Substitutions in a nanobody against an archaeal thioredoxin-like protein

The target was a thioredoxin-like fold domain-containing protein from unclassified Archaea: MVLKSDRLFNSCKSMECRQKSRNERQAEVRIMTKKNANNNVLTVFTMPNCPNCPKVKEKCEEISKELGLEFKIVNIKEDPLEGLMYQVMETPSIALNDETLFFAENPSRAEIKKAIKMNLK

The starting binder was a nanobody (VHH) of 121 residues: QVQLVESGGGLVQAGGSLRLSCAASGYFSRIQPMGWFRQAPGKEREGVAAMVTSSGYTLYADSVKGRFTISRDKGKNTVYLQMDSLKPEDTATYYCAANVMTGLGRRKKQWGQGTQVTVSS

Folding the sequences together gives this model.
């Protein structure tokens, strides 16, 4: 049960969008396609004084760009409710959508990508 | 297959009270924490309250501390949100959420369908 209203609204449904330059239309289509794909969200959970957090954030941000995922960072000291609901007590931790894939780990890029690809919507 | 079913939403005047309940059903080996999130139109979903059901540990968003109380029915997989001193700013769809462990040992944040709370001034 998927509503298409946002896709239609952003897909240049009106005839007016077709007179835009190729670059403007390509940019709008890429943003819309990326937004409308499967809406996967990669989340990294962090906290202050977390030695492995910078590297994991960097790896996950790069991977999110590569795979077309929305990227989100949650500091569990600033947002403890979100951390709790993912059962994240230590950092760094990595979640895809509503599932925590790695708890208090610094996995390789290959391991992160494999886990993501196995659990994409 | 796990289902979270909310009830207790409605329309209430500012200063009033409502009690939400969320019942979990279906097959799972572990369900905790359980909690409440809310989303007003045009805003992102935010955490309201959560409980680690085994220990009774609770967390609240600062905006609801002292006004909202999360509790549970110990013999059932049911949590409640008592909402007192309601303000128009509390108007939102309230979602039950829980972290659920099922067959493969994966832990997933599961959502209910939502119940509308409207606080009129």
């Amino acid at each position: 049960m998927v509503l298409k209203s946002d896709r239609l609204f952003n897909s240049c449904k009106s005839m007016e969008c077709r007179q835009k330059s190729r670059n403007e239309r390509q940019a709008e289509v890429r943003i819309m396609t990326k937004k409308n794909a499967n809406n996967n969200v990669l989340t990294v959970f962090t906290m202050p004084n977390c030695p492995n957090c910078p590297k994991v954030k960097e790896k996950c941000e790069e991977i999110s760009k590569e795979l077309g995922l929305e990227f989100k960072i949650v500091n569990i000291k600033e947002d403890p409710l979100e951390g709790l609901m993912y059962q994240v007590m230590e950092t760094p931790s990595i979640a895809l959508n509503d599932e925590t894939l790695f708890f208090a780990e610094n996995p390789s890029r290959a391991e992160i990508k494999k886990a993501i690809k196995m659990n994409l919507k | 297959q796990v289902q979270l079913v909310e009830s207790g939403g409605g329309l209430v005047q500012a200063g009033g009270s409502l009690r939400l309940s969320c019942a979990a059903s279906g097959y799972f080996s572990r369900i905790q924490p359980m909690g409440w999130f809310r989303q007003a139109p045009g805003k992102e979903r935010e955490g309201v309250a959560a409980m680690v059901t085994s220990s009774g540990y609770t967390l609240y968003a600062d905006s609801v501390k002292g006004r909202f109380t999360i509790s549970r029915d110990k013999g059932k997989n049911t949590v409640y949100l008592q909402m007192d001193s309601l303000k128009p700013e509390d108007t939102a769809t309230y979602y039950c959420a829980a972290n659920v462990m099922t067959g493969l040992g994966r832990r997933k944040k599961q959502w209910g369908q939502g119940t509308q709370v409207t606080v009129s001034s």

The site centered on a target helix bearing Leu81, Glu82, Leu84, Met85 and Tyr86, along with the target's loop residues Gln87 and Asp98 and strand residue Glu99. The nanobody met it with all three CDR loops and part of its framework. Numbering is sequential along each chain and follows no antibody scheme. All structures and binding effects described here were computed, not measured.

The first candidate made Pro33Glu + Gly35Leu + Leu59Tyr in the starting design. In CDR1, Pro33 had rested against target Leu84, Met85 and Gln87, and Gly35 had grazed target Met85. In CDR2, Leu59 had covered target Pro80, Leu81 and Leu84. The combination was predicted to be unfavorable for binding, and the starting design remained the current lead. No reliable bound arrangement emerged. Adding charge and bulk against a largely nonpolar patch may have spoiled the fit, but no single substitution could be blamed.

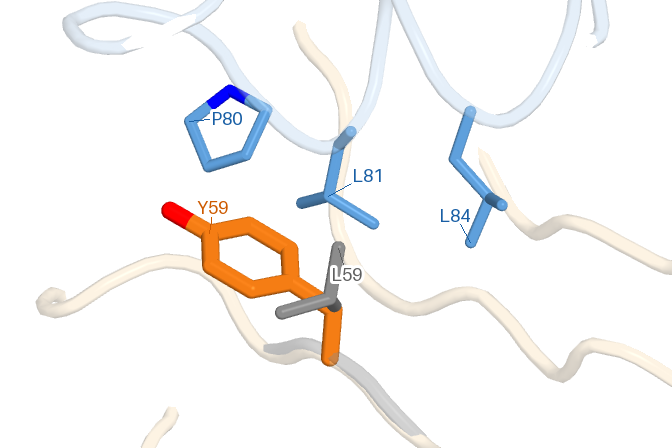
Leu59Tyr laid onto the earlier pose near target Pro80, Leu81 and Leu84, with the old side chain gray, the new one orange and target residues blue. These views use one predicted model apiece and draw its polar contacts as dashes; the description keeps to bonds found in a majority of the models.

The next candidate was Ala50His + Arg107Thr + Lys109Val. Ala50 in CDR2 had only brushed target Leu81, Leu84 and Met85. In CDR3, Arg107 had hydrogen-bonded to target Gln87 and leaned on target Phe103. Lys109 had formed a salt bridge with target Glu82 and lain against target Met85, Tyr86 and Asp98, with a hydrogen bond to the tyrosine and a backbone-to-backbone one to the aspartate. What the trio did to predicted binding was strengthen it, and this became the current lead.

His50 pressed against target Leu81 and Met85 and hydrogen-bonded to that leucine's backbone, while Thr107 made only glancing contacts. Val109 gave up the salt bridge but stayed against target Met85 and Tyr86 and kept the backbone bond. Target Glu82 now paired with framework Arg45 and touched framework Phe37, and binder Ala97 settled onto target Met85. A closer fit around the helix may explain the gain, although the three substitutions were not tested separately.

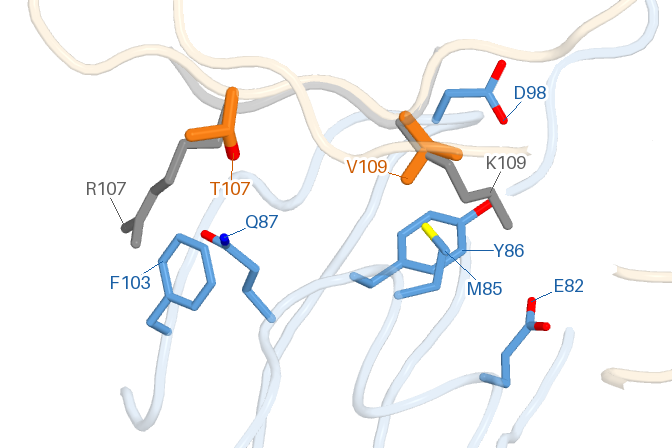
Lys109Val and Arg107Thr with target Glu82, Met85, Tyr86, Gln87, Asp98 and Phe103.

Gln32Lys changed a CDR1 residue whose backbone had hydrogen-bonded to target Gln87. Grafting it onto the current lead greatly loosened its modelled grip on the target. The binder could no longer be placed with confidence. Since lysine has the same backbone, the old contact did not explain the loss.

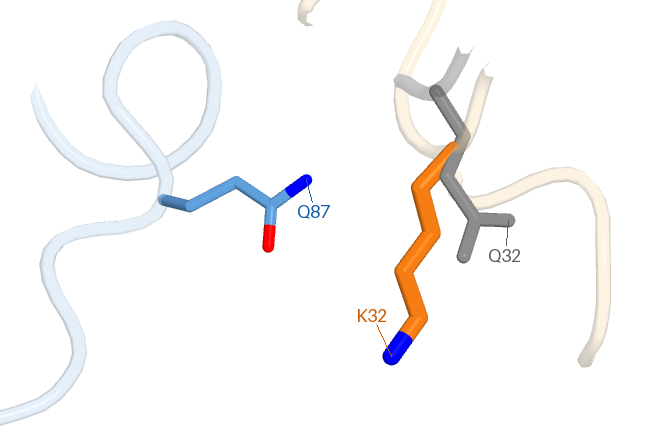
Gln32Lys with target Gln87.

His50Phe replaced the ring that had lain against target Leu81 and Met85 and bonded to the leucine's backbone. With it, the computed affinity for the target fell. Phe50 contacted target Leu81, Leu84 and Met85 but could not form the hydrogen bond, and binder Val52 lost touch with target Leu84. The smaller, polar histidine ring apparently suited this spot better.

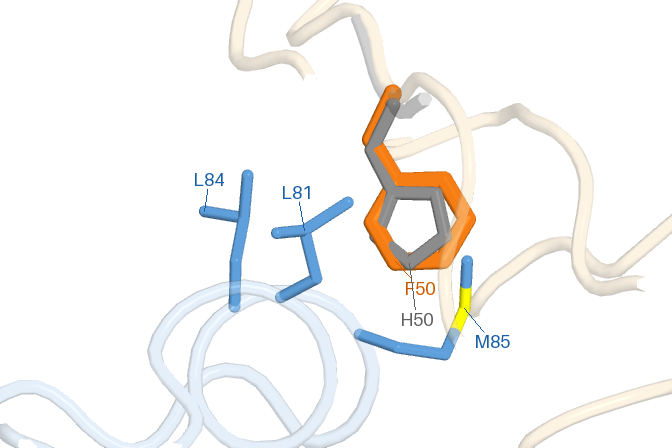
His50Phe with target Leu81, Leu84 and Met85.

Thr107Ile altered a CDR3 residue in light contact with target Gln87, Glu99 and Phe103. Following this substitution, predicted binding was sharply reduced, and no dependable complex was obtained. Unlike arginine or threonine, isoleucine has no side-chain group for hydrogen bonding, which may have been costly beside the target's glutamine and glutamate.

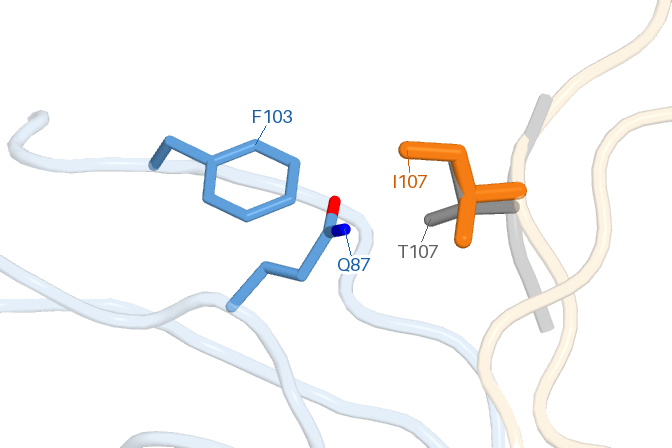
Thr107Ile laid onto the earlier pose, with target Gln87 and Phe103.

Leu59Asp exchanged the CDR2 leucine lying over target Pro80, Leu81 and Leu84. It was predicted to be highly unfavorable for binding, and the binder's position became uncertain. A short, charged side chain would probably cover this nonpolar patch poorly and pay a penalty for shedding water.

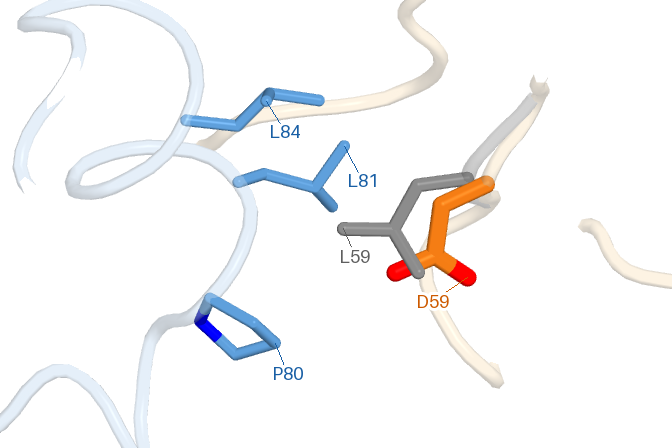
Leu59Asp laid onto the earlier pose, with target Pro80, Leu81 and Leu84.

Pro33Ile + Val52Leu + Leu59Val changed three binder residues that had all touched target Leu84. Pro33 had also met target Met85, and Leu59 had met target Pro80 and Leu81. What the set did to modelled binding was weaken it severely, leaving no trustworthy pose. All three positions stayed nonpolar, so shape was the likely problem, though the individual effects were unresolved.

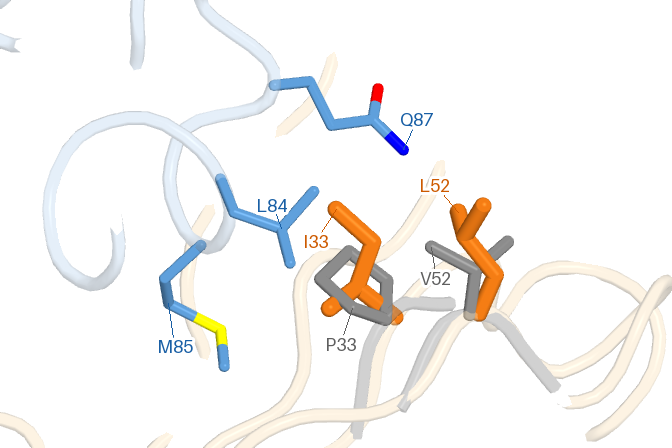
Pro33Ile and Val52Leu laid onto the earlier pose, with target Leu84, Met85 and Gln87.

Leu59Tyr was then tried alone, again at the contact with target Pro80, Leu81 and Leu84. Adding it to the current lead loosened the predicted grip considerably, and no convincing complex formed. Tyrosine may have been too large for a space that leucine filled well. Taken with the aspartate result, this suggested that both size and polarity mattered here.

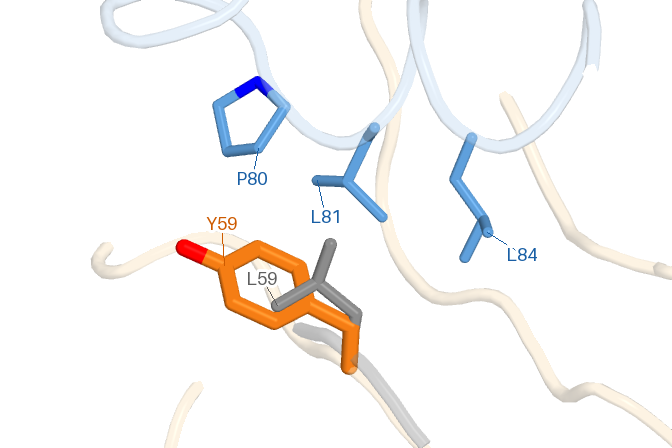
Leu59Tyr laid onto the earlier pose, with target Pro80, Leu81 and Leu84.

Ala97Leu enlarged a residue at the base of CDR3 that had sat against target Met85. With it, the expected affinity fell steeply. The new contacts could not be established, but leucine plausibly took up room that the target methionine needed.

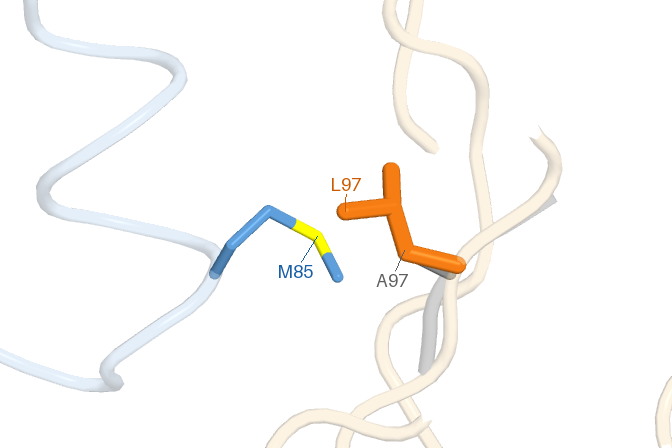
Ala97Leu with target Met85.

Tyr57Asp replaced a CDR2 tyrosine that had only skimmed target Leu84. Following the change, computed binding was reduced. Asp57 made no persistent contact with the target, and the loss of so faint an interaction did not clearly account for the result.

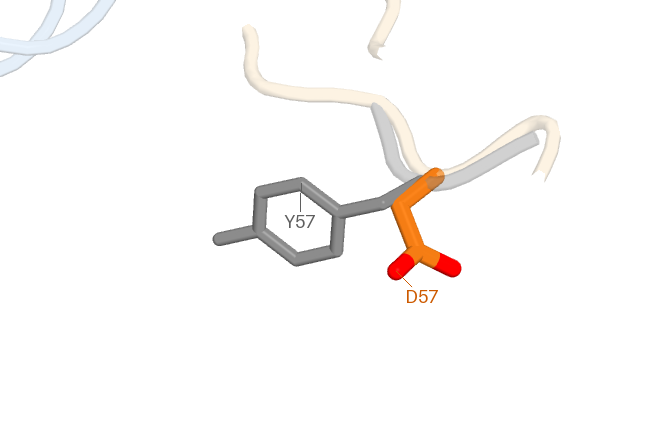
Tyr57Asp with the old binder laid onto the new pose and no target residue near enough to draw.

Pro33Ala exchanged the CDR1 proline resting on target Leu84 and Met85. It was predicted to be favorable for binding and was carried into the current lead, alongside the substitutions at 50, 107 and 109. Ala33 itself had no lasting target contact, but the binder shifted. Framework Phe37 reached target Leu81, and the backbone of framework Gly47 hydrogen-bonded to target Asp79. In exchange, binder Gln32 lost its bond to target Gln87, and binder His50 lost both its bond and its packing with target Leu81. Removing the proline ring may have let the framework settle closer to the target.

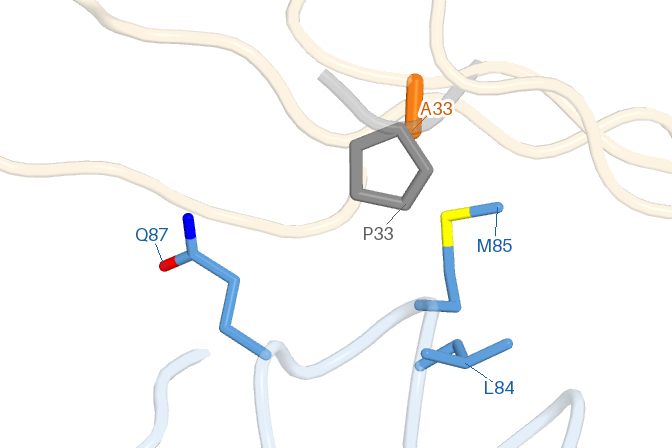
Pro33Ala with target Leu84, Met85 and Gln87.

Ala98Val changed a CDR3 residue in marginal contact with target Met85. What it did to predicted binding was leave it about as it was, and it was not kept. Val98 touched the same methionine just as lightly, so its extra bulk probably lay away from the interface.

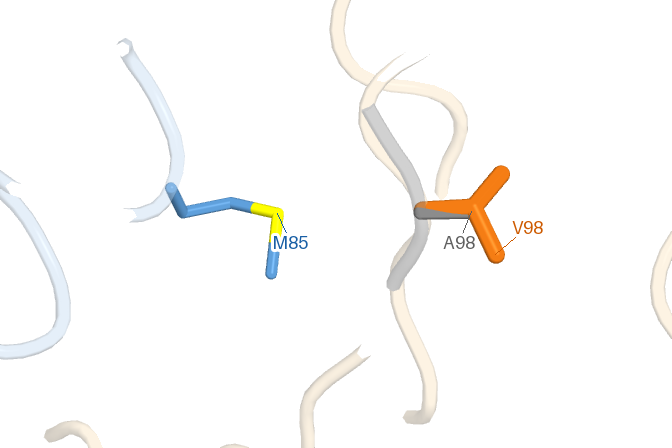
Ala98Val with target Met85.

Gly35Gln added a side chain where the CDR1 glycine had just reached target Met85. Grafting it onto the current lead greatly loosened the computed grip, and no reliable placement was found. The space left open by glycine may have been needed to accommodate the methionine.

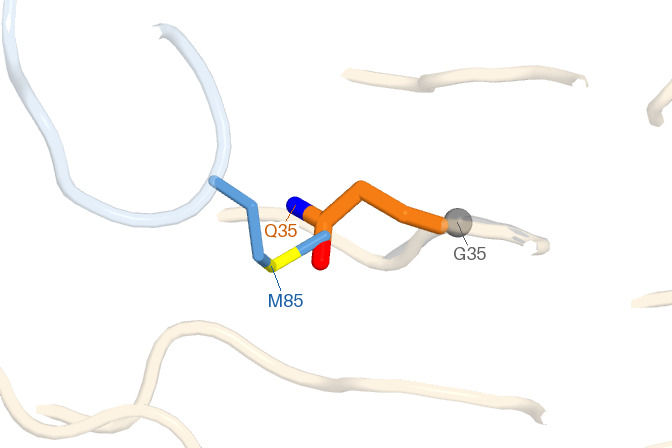
Gly35Gln laid onto the earlier pose, with target Met85.

Gly35Leu put a nonpolar side chain at the same spot beside target Met85. With it, the modelled affinity fell sharply, again without a credible pose. That polar and nonpolar replacements fared alike pointed to crowding as the likely cause.

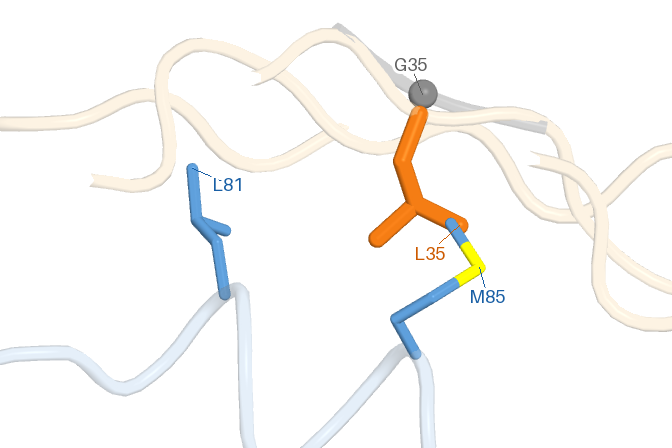
Gly35Leu laid onto the earlier pose, with target Leu81 and Met85.

Asn99Ser shortened a CDR3 residue that had hydrogen-bonded to the backbone of target Met85 and lain against target Gln87. Following it, predicted binding was greatly reduced, and the bound arrangement was left in doubt. Serine can also donate a hydrogen bond, but it probably lacked the reach of the asparagine amide.

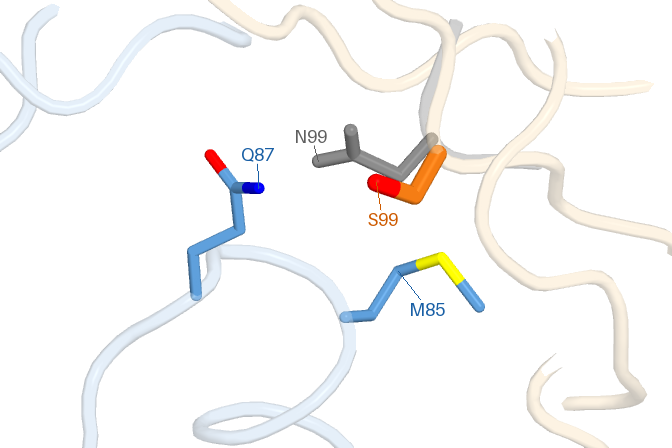
Asn99Ser laid onto the earlier pose, with target Met85 and Gln87.

Thr107His replaced a threonine that, in the current lead's shifted pose, had hydrogen-bonded to target Gln87. The substitution was computed to be favorable for binding, and this candidate became the current lead. His107 lay against that glutamine in place of the hydrogen bond. Its ring may have offered a broader surface than threonine while keeping the polarity that isoleucine lacked.

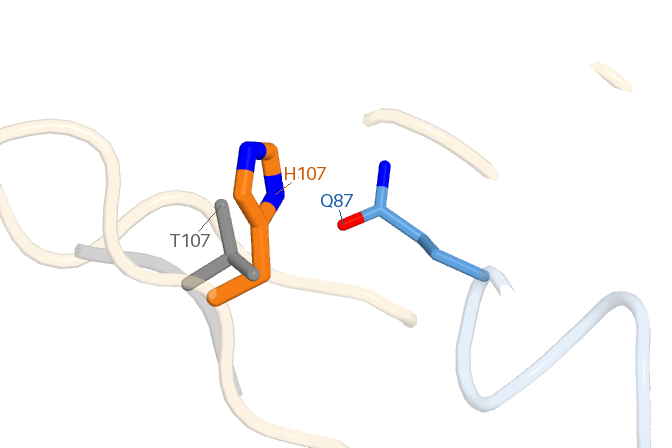
Thr107His with target Gln87.

Asn99Gly + Lys108Asp + Val109Gly changed three CDR3 residues. Asn99 had bonded to the backbone of target Met85 and touched target Gln87, and Lys108 had leaned on target Glu99. Val109 had contacted target Met85 and Tyr86 and paired its backbone with that of target Asp98. What the combination did to predicted binding was weaken it greatly. The binder adopted a different pose, in which Gly99 grazed target Leu84 and Met85, Gly109 grazed target Leu81, and Asp108 held no stable contact. Lost packing, a floppier loop and repulsion from target Glu99 could each have contributed.

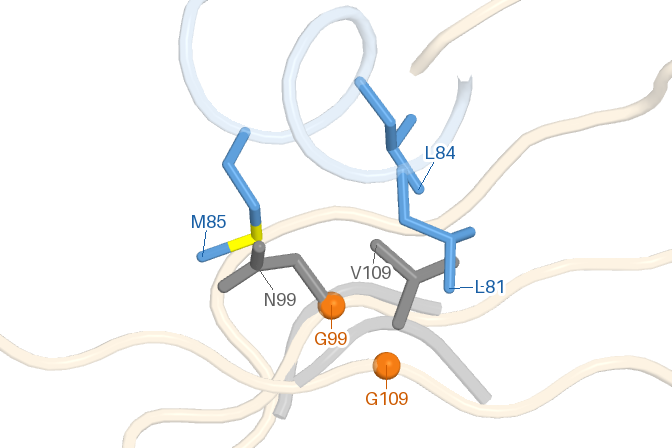
Val109Gly and Asn99Gly with the old binder laid onto the new pose, near target Leu81, Leu84 and Met85.

The best design overall carried Pro33Ala + Ala50His + Arg107His + Lys109Val relative to the start. It had a confidently modelled interface and was predicted to bind far better than the starting nanobody: QVQLVESGGGLVQAGGSLRLSCAASGYFSRIQAMGWFRQAPGKEREGVAHMVTSSGYTLYADSVKGRFTISRDKGKNTVYLQMDSLKPEDTATYYCAANVMTGLGRHKVQWGQGTQVTVSS

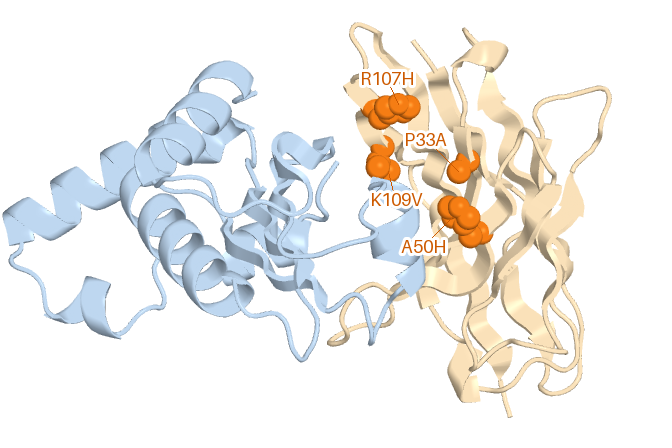
The whole final complex, with the target pale blue, the binder pale orange and side chains that differ from the start as orange spheres.

The predictions favored a binder that surrounded target Met85 without crowding it. Binder Phe37, His50, Ala97 and Val109 lined that side chain, and binder Asn99 held its backbone. Nearby, they favored a medium-sized nonpolar leucine at binder position 59 against target Leu81, alanine over proline at 33, and a polar histidine ring at 107 against target Gln87. Around this core, binder Arg45 and Arg106 formed salt bridges with target Glu82 and Glu99, while binder Trp111 and the Val109 backbone hydrogen-bonded to target Asp98. Binder Phe37, Arg45, Arg106 and Trp111 were never varied, so their importance rested on modelled contacts alone.

The predictions argued against adding bulk at binder positions 35 and 97, shortening Asn99, or placing aspartate or tyrosine at 59. They also disfavored phenylalanine at 50, isoleucine at 107, lysine at 32 and aspartate at 57. Even against this largely nonpolar helix, they favored well-sized side chains and well-placed polar groups over extra hydrophobic bulk.